# Nanobody variants against a multi-ubiquitin domain-containing protein

The target is a multi-ubiquitin domain-containing protein from Micrococcales.

Target sequence: MADQQTTTNDEFQTTDRGRPNGNVIQIFVNARPHLVDDKEVSYEQVVEFAFPGQAPGADTEYIVTYTRAQHGNESGSLTPTGRIRVKKGTSFAVQITTRS

Starting nanobody (both chains are numbered sequentially): QVQLQESGGGLVQAGGSLRLSCTTSGFTSSIKALSWFRQAPGEEREFVGAISLRVDGTYYADSVKGRFTISRDNAKNTFYLQMNSLKTEDTAVYYCAAIRSKYRFVLEPSGYDYWGQGTQVTVSS

Predicted starting complex, target first:
Amino acid sequence: MADQQTTTNDEFQTTDRGRPNGNVIQIFVNARPHLVDDKEVSYEQVVEFAFPGQAPGADTEYIVTYTRAQHGNESGSLTPTGRIRVKKGTSFAVQITTRS
Amino acid sequence: QVQLQESGGGLVQAGGSLRLSCTTSGFTSSIKALSWFRQAPGEEREFVGAISLRVDGTYYADSVKGRFTISRDNAKNTFYLQMNSLKTEDTAVYYCAAIRSKYRFVLEPSGYDYWGQGTQVTVSS
């Protein structure tokens, strides 16, 4: 009978309207401008920005690096499962690699 | 079928204001942004501003920031471009355009799938 119906996340109950209207900001991928409406971007999105419509082969990987990201993590590399918070002017470089 | 139709263009004196409308129909969930472009005679189409349909956030070209505002009225399926403090350099045909890309919207006209017919704005000195 002891039932722990914890409200497993108070966030679900305290959010009165979810996220406010977000900004649309400009970032750069391989020196070309792109607009995003979410400050958190994924490896998958960045690769799609760099090479739109391209399906990688089984041996294809991408090296994704960034600069001018949000404070506290302004530059680095983005792993295939990673996400990074961006700001106006964040710049990504995407290179194709082949592994064997 | 996605359709866009601009209206509200006309002749206005420099310093004046004008509101353009873009009436839409057939929008599906795959449409992620609506943008305004303009084209002066002999020039390429130029990005003016965009609104994200996901979050209603806006982005403006530097040449119009602070003077132009994009808004929407979902009940009327209409987007607006409010143009204030107009200059003769704002004289152009104004277009609204929509894009299906689910990850991004672009500043270049070639990335847009759907276009209105355009409405002329003429700003006299």
């Amino acid at each position: 009978m002891a039932d722990q119906q914890t409200t497993t996340n108070d966030e679900f109950q305290t959010t009165d309207r979810g996220r406010p209207n977000g900004n649309v900001i400009q970032i750069f991928v391989n020196a070309r401008p792109h607009l995003v409406d979410d400050k958190e971007v994924s490896y998958e999105q960045v690769v799609e920005f760099a090479f739109p419509g391209q399906a990688p082969g089984a041996d294809t990987e991408y090296i994704v690096t960034y600069t001018r990201a949000q404070h506290g993590n302004e530059s680095g590399s983005l792993t295939p499962t990673g996400r990074i918070r961006v700001k106006k002017g964040t710049s990504f470089a995407v290179q194709i690699t082949t592994r064997s | 079928q996605v359709q866009l139709q601009e209206s509200g263009g006309g002749l206005v004196q420099a310093g004046g204001s004008l509101r353009l409308s873009c009436t839409t129909s057939g929008f599906t969930s795959s449409i992620k942004a609506l943008s305004w472009f303009r084209q002066a005679p002999g020039e390429e189409r130029e990005f003016v501003g965009a609104i994200s349909l996901r979050v209603d956030g806006t982005y403006y070209a530097d040449s119009v920031k602070g003077r132009f505002t994009i808004s929407r009225d979902n009940a009327k399926n209409t987007f607006y471009l409010q143009m204030n403090s107009l200059k003769t350099e704002d004289t152009a045909v104004y277009y609204c355009a929509a894009i299906r890309s689910k990850y991004r919207f672009v500043l270049e006209p070639s990335g847009y799938d759907y276009w209105g017919q355009g409405t002329q704005v003429t700003v006299s000195s």

Structures and binding changes alike are computed rather than measured, and reflect the interface predicted for each variant.

## Round 1: Arg54Tyr + Leu107Val

After Arg54Tyr + Leu107Val, the binder is predicted to bind far more loosely, and the starting nanobody remains the parent sequence. Arg54 in CDR2 forms salt bridges with target Asp37 and Asp38 and a hydrogen bond to the Asp37 backbone, while Leu107 in CDR3 rests on target Pro33 and Leu35. Tyrosine removes the charge and valine shortens the hydrophobic side chain. Either could be responsible, and the variant has no reliable pose to inspect.

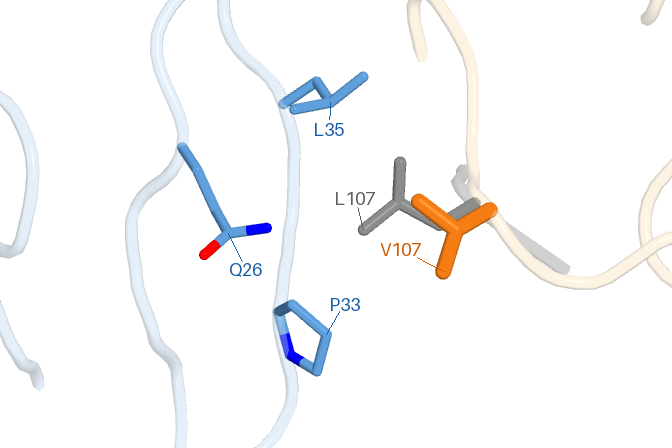
Leu107Val is overlaid on the parent pose, with the old side chain gray, the new one orange, and target Gln26, Pro33 and Leu35 blue. Only one of the repeated predictions is pictured each time, with dashes for its possible hydrogen bonds; the text counts only contacts that most of the models share.

## Round 2: Ser52Gly + Asp56Ser

With Ser52Gly + Asp56Ser in place, predicted binding falls sharply, and both CDR2 mutations are dropped. Ser52 hydrogen-bonds to target Asp37, whereas Asp56 has no consistent partner. Glycine removes that hydroxyl and may make the loop more flexible, although the variant's placement is uncertain and the two effects cannot be separated.

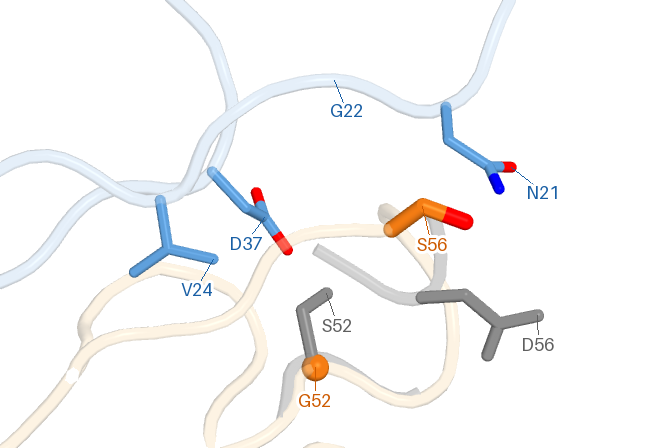
Ser52Gly + Asp56Ser is overlaid on the parent pose beside target Asn21, Gly22, Val24 and Asp37.

## Round 3: Arg54Asn

Arg54Asn is predicted to weaken binding to the target, so arginine stays. Asparagine can donate hydrogen bonds, but it is short and neutral and cannot replace the salt bridges to target Asp37 and Asp38. No dependable pose emerges. Together with round 1, the result suggests that this acidic pair favors a long, positively charged partner.

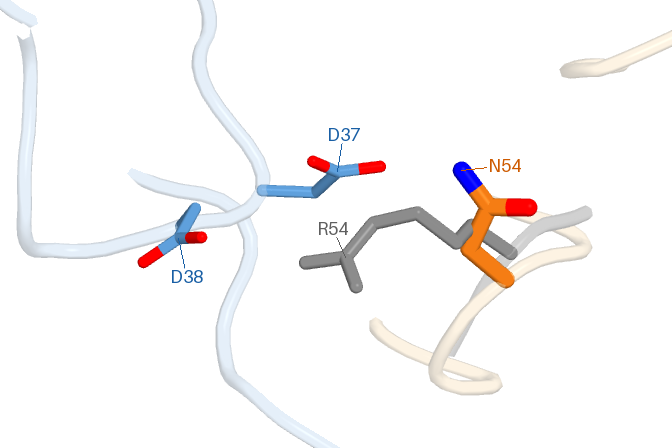
Arg54Asn is overlaid on the parent pose beside target Asp37 and Asp38.

## Round 4: Ser52Phe + Tyr59Phe

Following Ser52Phe + Tyr59Phe, the binder is expected to bind more strongly, and this variant becomes the parent sequence. It adopts a different pose. Position 52 trades its hydrogen bond to target Asp37 for ring packing across Val24, Leu35 and Asp37. Position 59, also in CDR2, loses its hydrogen bond to target Gln26 and its contact with Val24, but still lies against Gln26 and Leu35. Burial of hydrophobic surface plausibly outweighs the lost polar bonds, though the gain belongs to the pair.

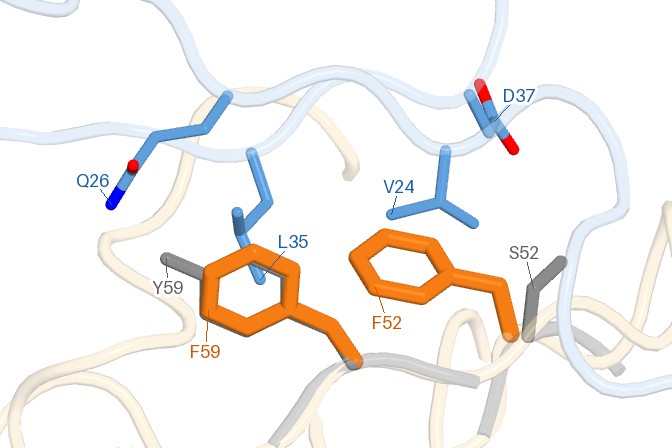
Ser52Phe + Tyr59Phe is shown with the old binder overlaid on the new pose, beside target Val24, Gln26, Leu35 and Asp37.

## Round 5: Phe52Ile + Phe59Tyr

The predicted outcome of Phe52Ile + Phe59Tyr is a loss of engagement, so both phenylalanines are retained. In a shifted pose, Ile52 reaches target Val24 but no longer Leu35 or Asp37. Tyr59 regains the hydrogen bond to target Gln26 and keeps Leu35, and binder Val55 now meets Asp37. These gains apparently do not make up for the reduced packing.

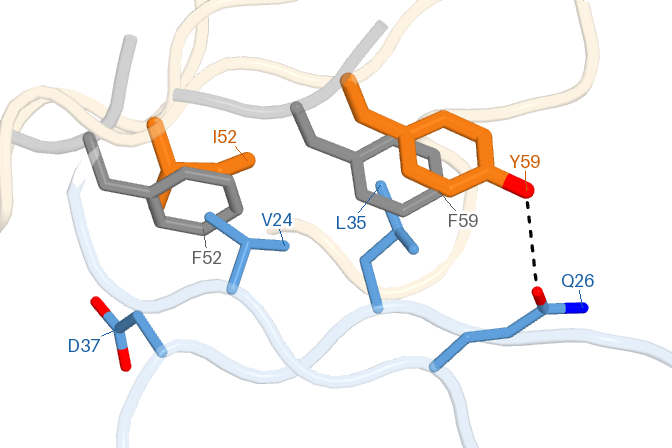
Phe52Ile + Phe59Tyr is shown with target Val24, Gln26, Leu35 and Asp37.

## Round 6: Phe52Ala + Asp56Gly

The binder is altered by Phe52Ala + Asp56Gly. Its modelled grip is greatly loosened, and the parent sequence stands. The complex cannot be placed with confidence, but a methyl group is unlikely to cover target Val24, Leu35 and Asp37 as the ring does. Asp56 has no stable contact to lose, although glycine there could alter the loop.

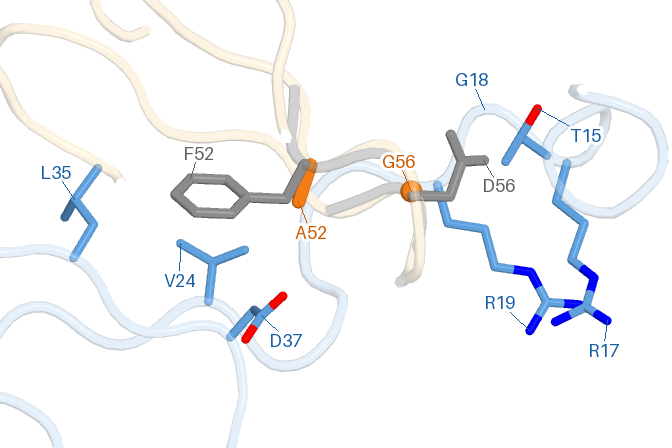
Phe52Ala + Asp56Gly is overlaid on the parent pose near target Arg17, Arg19, Val24, Leu35 and Asp37.

## Round 7: Phe59Thr

After Phe59Thr, the binder is expected to bind much more loosely, and the mutation is discarded. Phe59 lies over target strand residues Gln26 and Leu35, whereas the variant has no well-defined pose. Threonine is probably too short and polar to cover that surface.

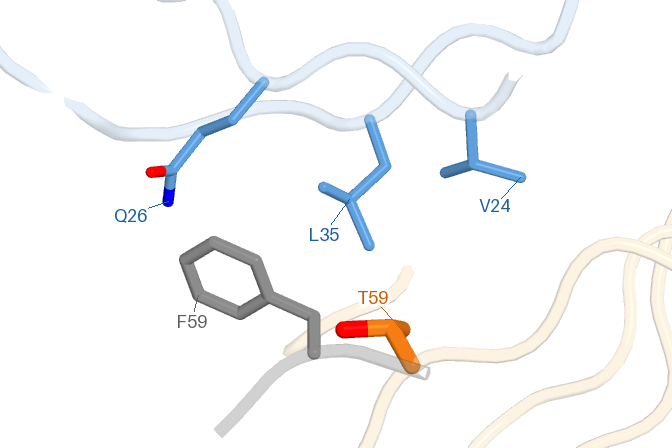
Phe59Thr is shown with target Val24, Gln26 and Leu35.

## Round 8: Gly57Ile

With Gly57Ile in place, computed binding falls steeply, so glycine is kept. This CDR2 residue only grazes target Gly22 and Val24, so lost contacts do not explain the result, and the variant's pose is unresolved. A branched side chain may crowd the target or prevent a backbone conformation that glycine allows.

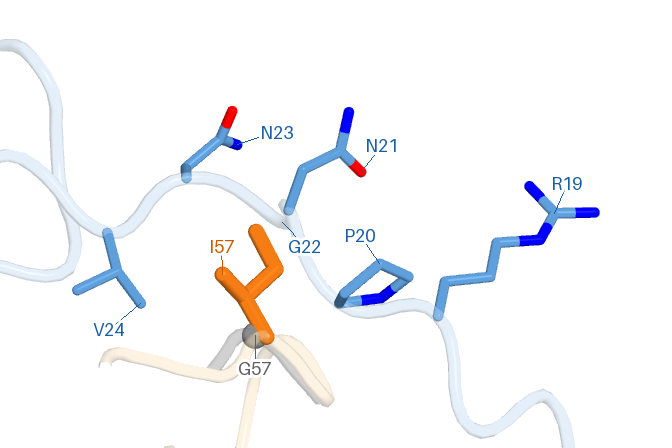
Gly57Ile is overlaid on the parent pose beside target residues Arg19 through Val24.

## Round 9: Thr58Tyr

Thr58Tyr is expected to weaken binding and is not carried forward. Thr58 in CDR2 brushes target Arg19 and Val24, and tyrosine makes similarly faint contact with Pro20, Asn21 and Val24 as the pose shifts. The ring gains no firm packing, but the contacts give no clear cause for the loss.

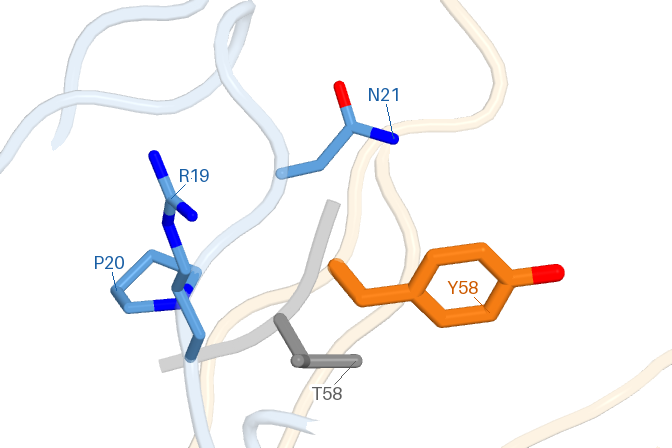
Thr58Tyr is shown with target Arg19, Pro20 and Asn21.

## Round 10: Lys102Met

Following Lys102Met, the binder is predicted to bind more strongly, and the mutation enters the parent sequence. Lys102 in CDR3 only skims target Phe49. With a shift in pose, methionine settles against target Val36 and Asp37 and makes a backbone hydrogen bond to Gln45, while binder Tyr103 gains contact with Glu44. A flexible, uncharged side chain probably suits the surface around Val36 because it avoids the cost of burying a charge.

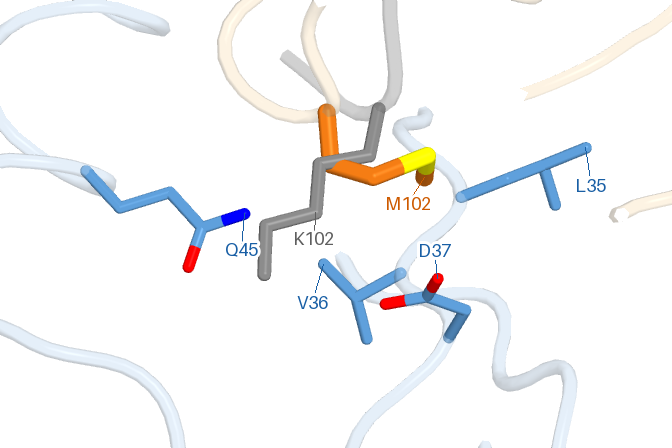
Lys102Met is shown with target Leu35, Val36, Asp37 and Gln45.

## Round 11: Phe52Gln

The computed outcome of Phe52Gln is a large loss of engagement, and Phe52 stays. A polar amide replaces the ring that covers target Val24, Leu35 and Asp37, and no trustworthy pose remains. This round isolates position 52 and, in line with the isoleucine and alanine variants, suggests that it needs a broad hydrophobic face.

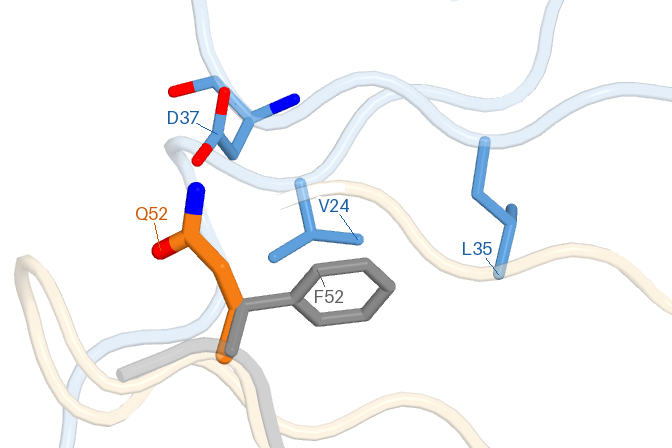
Phe52Gln is overlaid on the parent pose beside target Val24, Leu35 and Asp37.

## Round 12: Tyr103Ser

The binder is altered by Tyr103Ser. Its predicted grip is loosened, leaving the parent sequence unchanged. Tyr103 in CDR3 spans target helix residues Glu44, Gln45 and Glu48, but serine reaches only Glu48. The pose moves and binder Met102 loses its backbone hydrogen bond to Gln45, so the ring may also help position its neighbor.

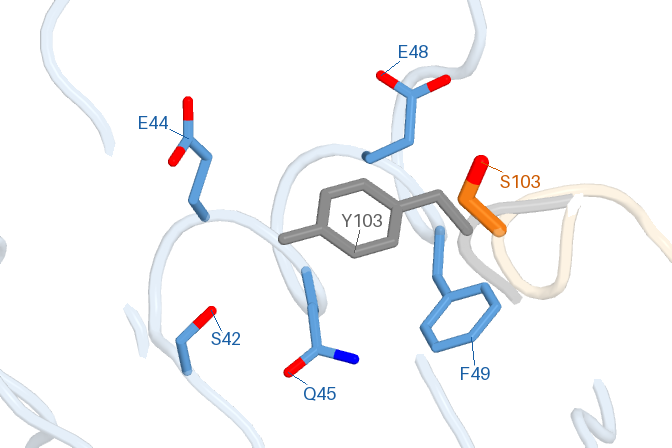
Tyr103Ser is shown with target Ser42, Glu44, Gln45, Glu48 and Phe49.

## Round 13: Phe105Ser

After Phe105Ser, the binder is predicted to bind more tightly, and the variant becomes the parent sequence. Phe105 in CDR3 lies against target Arg32 and His34, whereas serine scarcely reaches His34. The reduced contact does not itself explain the gain. The pose shifts, so removing the ring may let the rest of the interface settle more favorably.

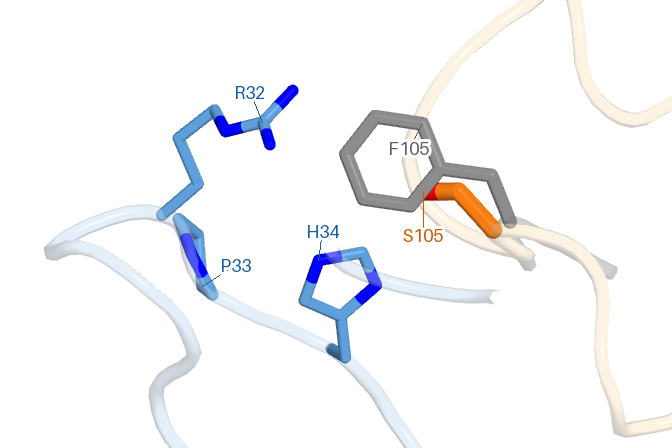
Phe105Ser is shown with target Arg32, Pro33 and His34.

## Round 14: Asp56Leu + Phe59Pro

With Asp56Leu + Phe59Pro in place, modelled binding drops markedly, and neither mutation is kept. Asp56 makes only glancing contact with target Arg19 and Asn21, while Phe59 by now covers Val24, Gln26 and Leu35. The variant yields no reliable pose. Proline removes the aromatic ring and constrains the backbone, a plausible cause given round 7, but leucine may also contribute.

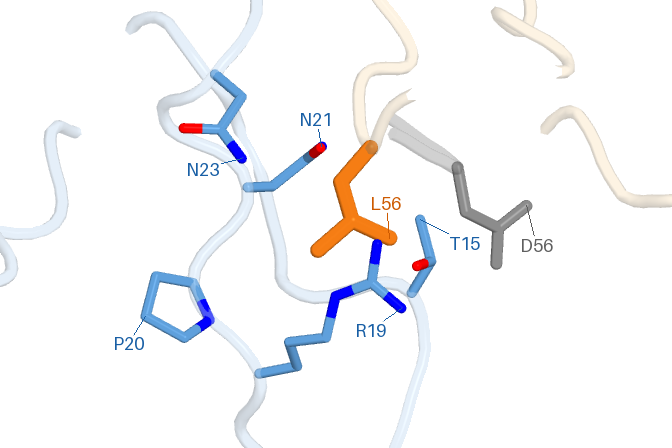
Asp56Leu is overlaid on the parent pose near target Thr15, Arg19, Pro20, Asn21 and Asn23.

## Round 15: Tyr103Arg + Arg104Trp

Tyr103Arg + Arg104Trp is predicted to weaken binding greatly and is set aside. Despite the acidic target helix, Arg103 only brushes Glu48 and Phe49, giving up the tyrosine's packing along Glu44, Gln45 and Glu48. Position 104 exchanges faint contact with target Glu48 and Phe49 for packing against Pro52. In the shifted pose, binder Met102 loses both Val36 and its hydrogen bond to Gln45, suggesting that the pair unseats this part of CDR3.

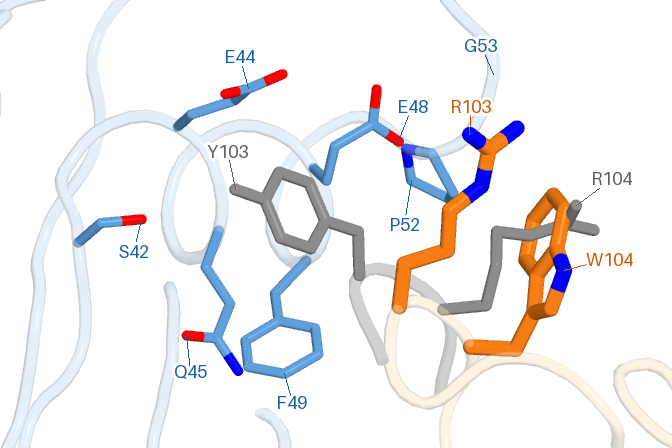
Tyr103Arg + Arg104Trp is shown with target Glu44, Gln45, Glu48, Phe49 and Pro52.

## Round 16: Val55Leu

Following Val55Leu, the binder is expected to bind more weakly, so valine is retained. Val55 in CDR2 fits against target Asn23 and Asp37, while leucine only grazes Arg19 and Asn23 after a shift in pose. Both side chains are hydrophobic, which points to size and shape as the likely difference.

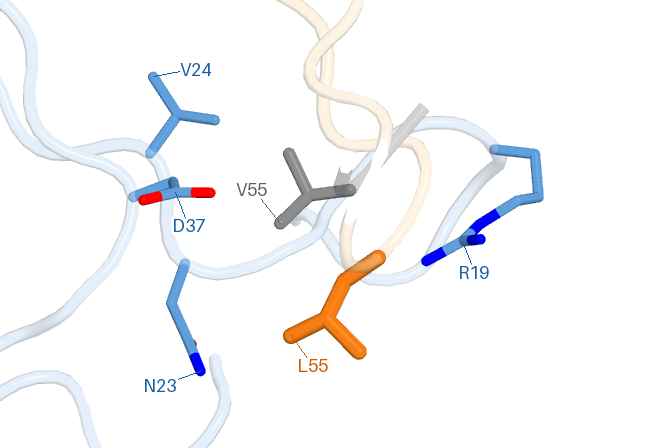
Val55Leu is shown with target Arg19, Asn23, Val24 and Asp37.

## Ser52Phe + Tyr59Phe + Lys102Met + Phe105Ser

The best design is the round 13 variant, which carries these four mutations and is predicted to bind far more strongly than the starting nanobody.

Final sequence: QVQLQESGGGLVQAGGSLRLSCTTSGFTSSIKALSWFRQAPGEEREFVGAIFLRVDGTFYADSVKGRFTISRDNAKNTFYLQMNSLKTEDTAVYYCAAIRSMYRSVLEPSGYDYWGQGTQVTVSS

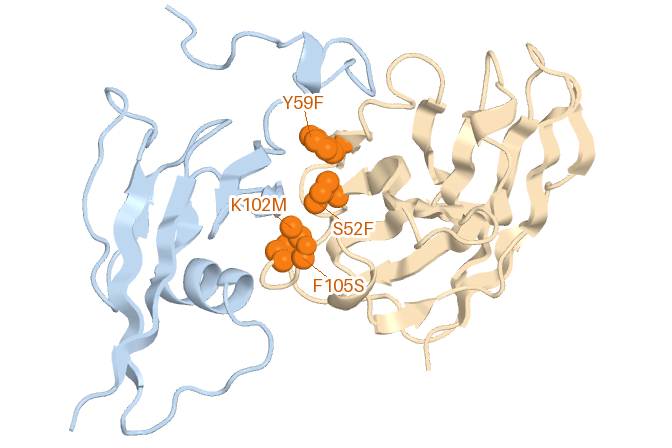
The whole final complex is shown with the target pale blue, the binder pale orange, and side chains that differ from the start as orange spheres.

## What the target favors

The predictions favor hydrophobic cover over the target strands around Leu35. Binder Phe52 and Phe59 supply much of it, supported by Val106 on Leu35 and Leu107 on Pro33 and Leu35. Beside this patch, they favor a positive Arg54 against target Asp37 and Asp38, a compact Val55 and glycine at position 57. In CDR3, they favor an uncharged Met102 against target Val36 and Asp37, an aromatic Tyr103 along the helix, and serine over phenylalanine at position 105.

The same predictions argue against small or polar replacements for the rings at binder positions 52, 59 and 103, removal of the charge at 54, and added bulk at 55, 57 or 58. An extra hydrogen bond or a nominally complementary charge does not appear to compensate when aromatic packing is lost.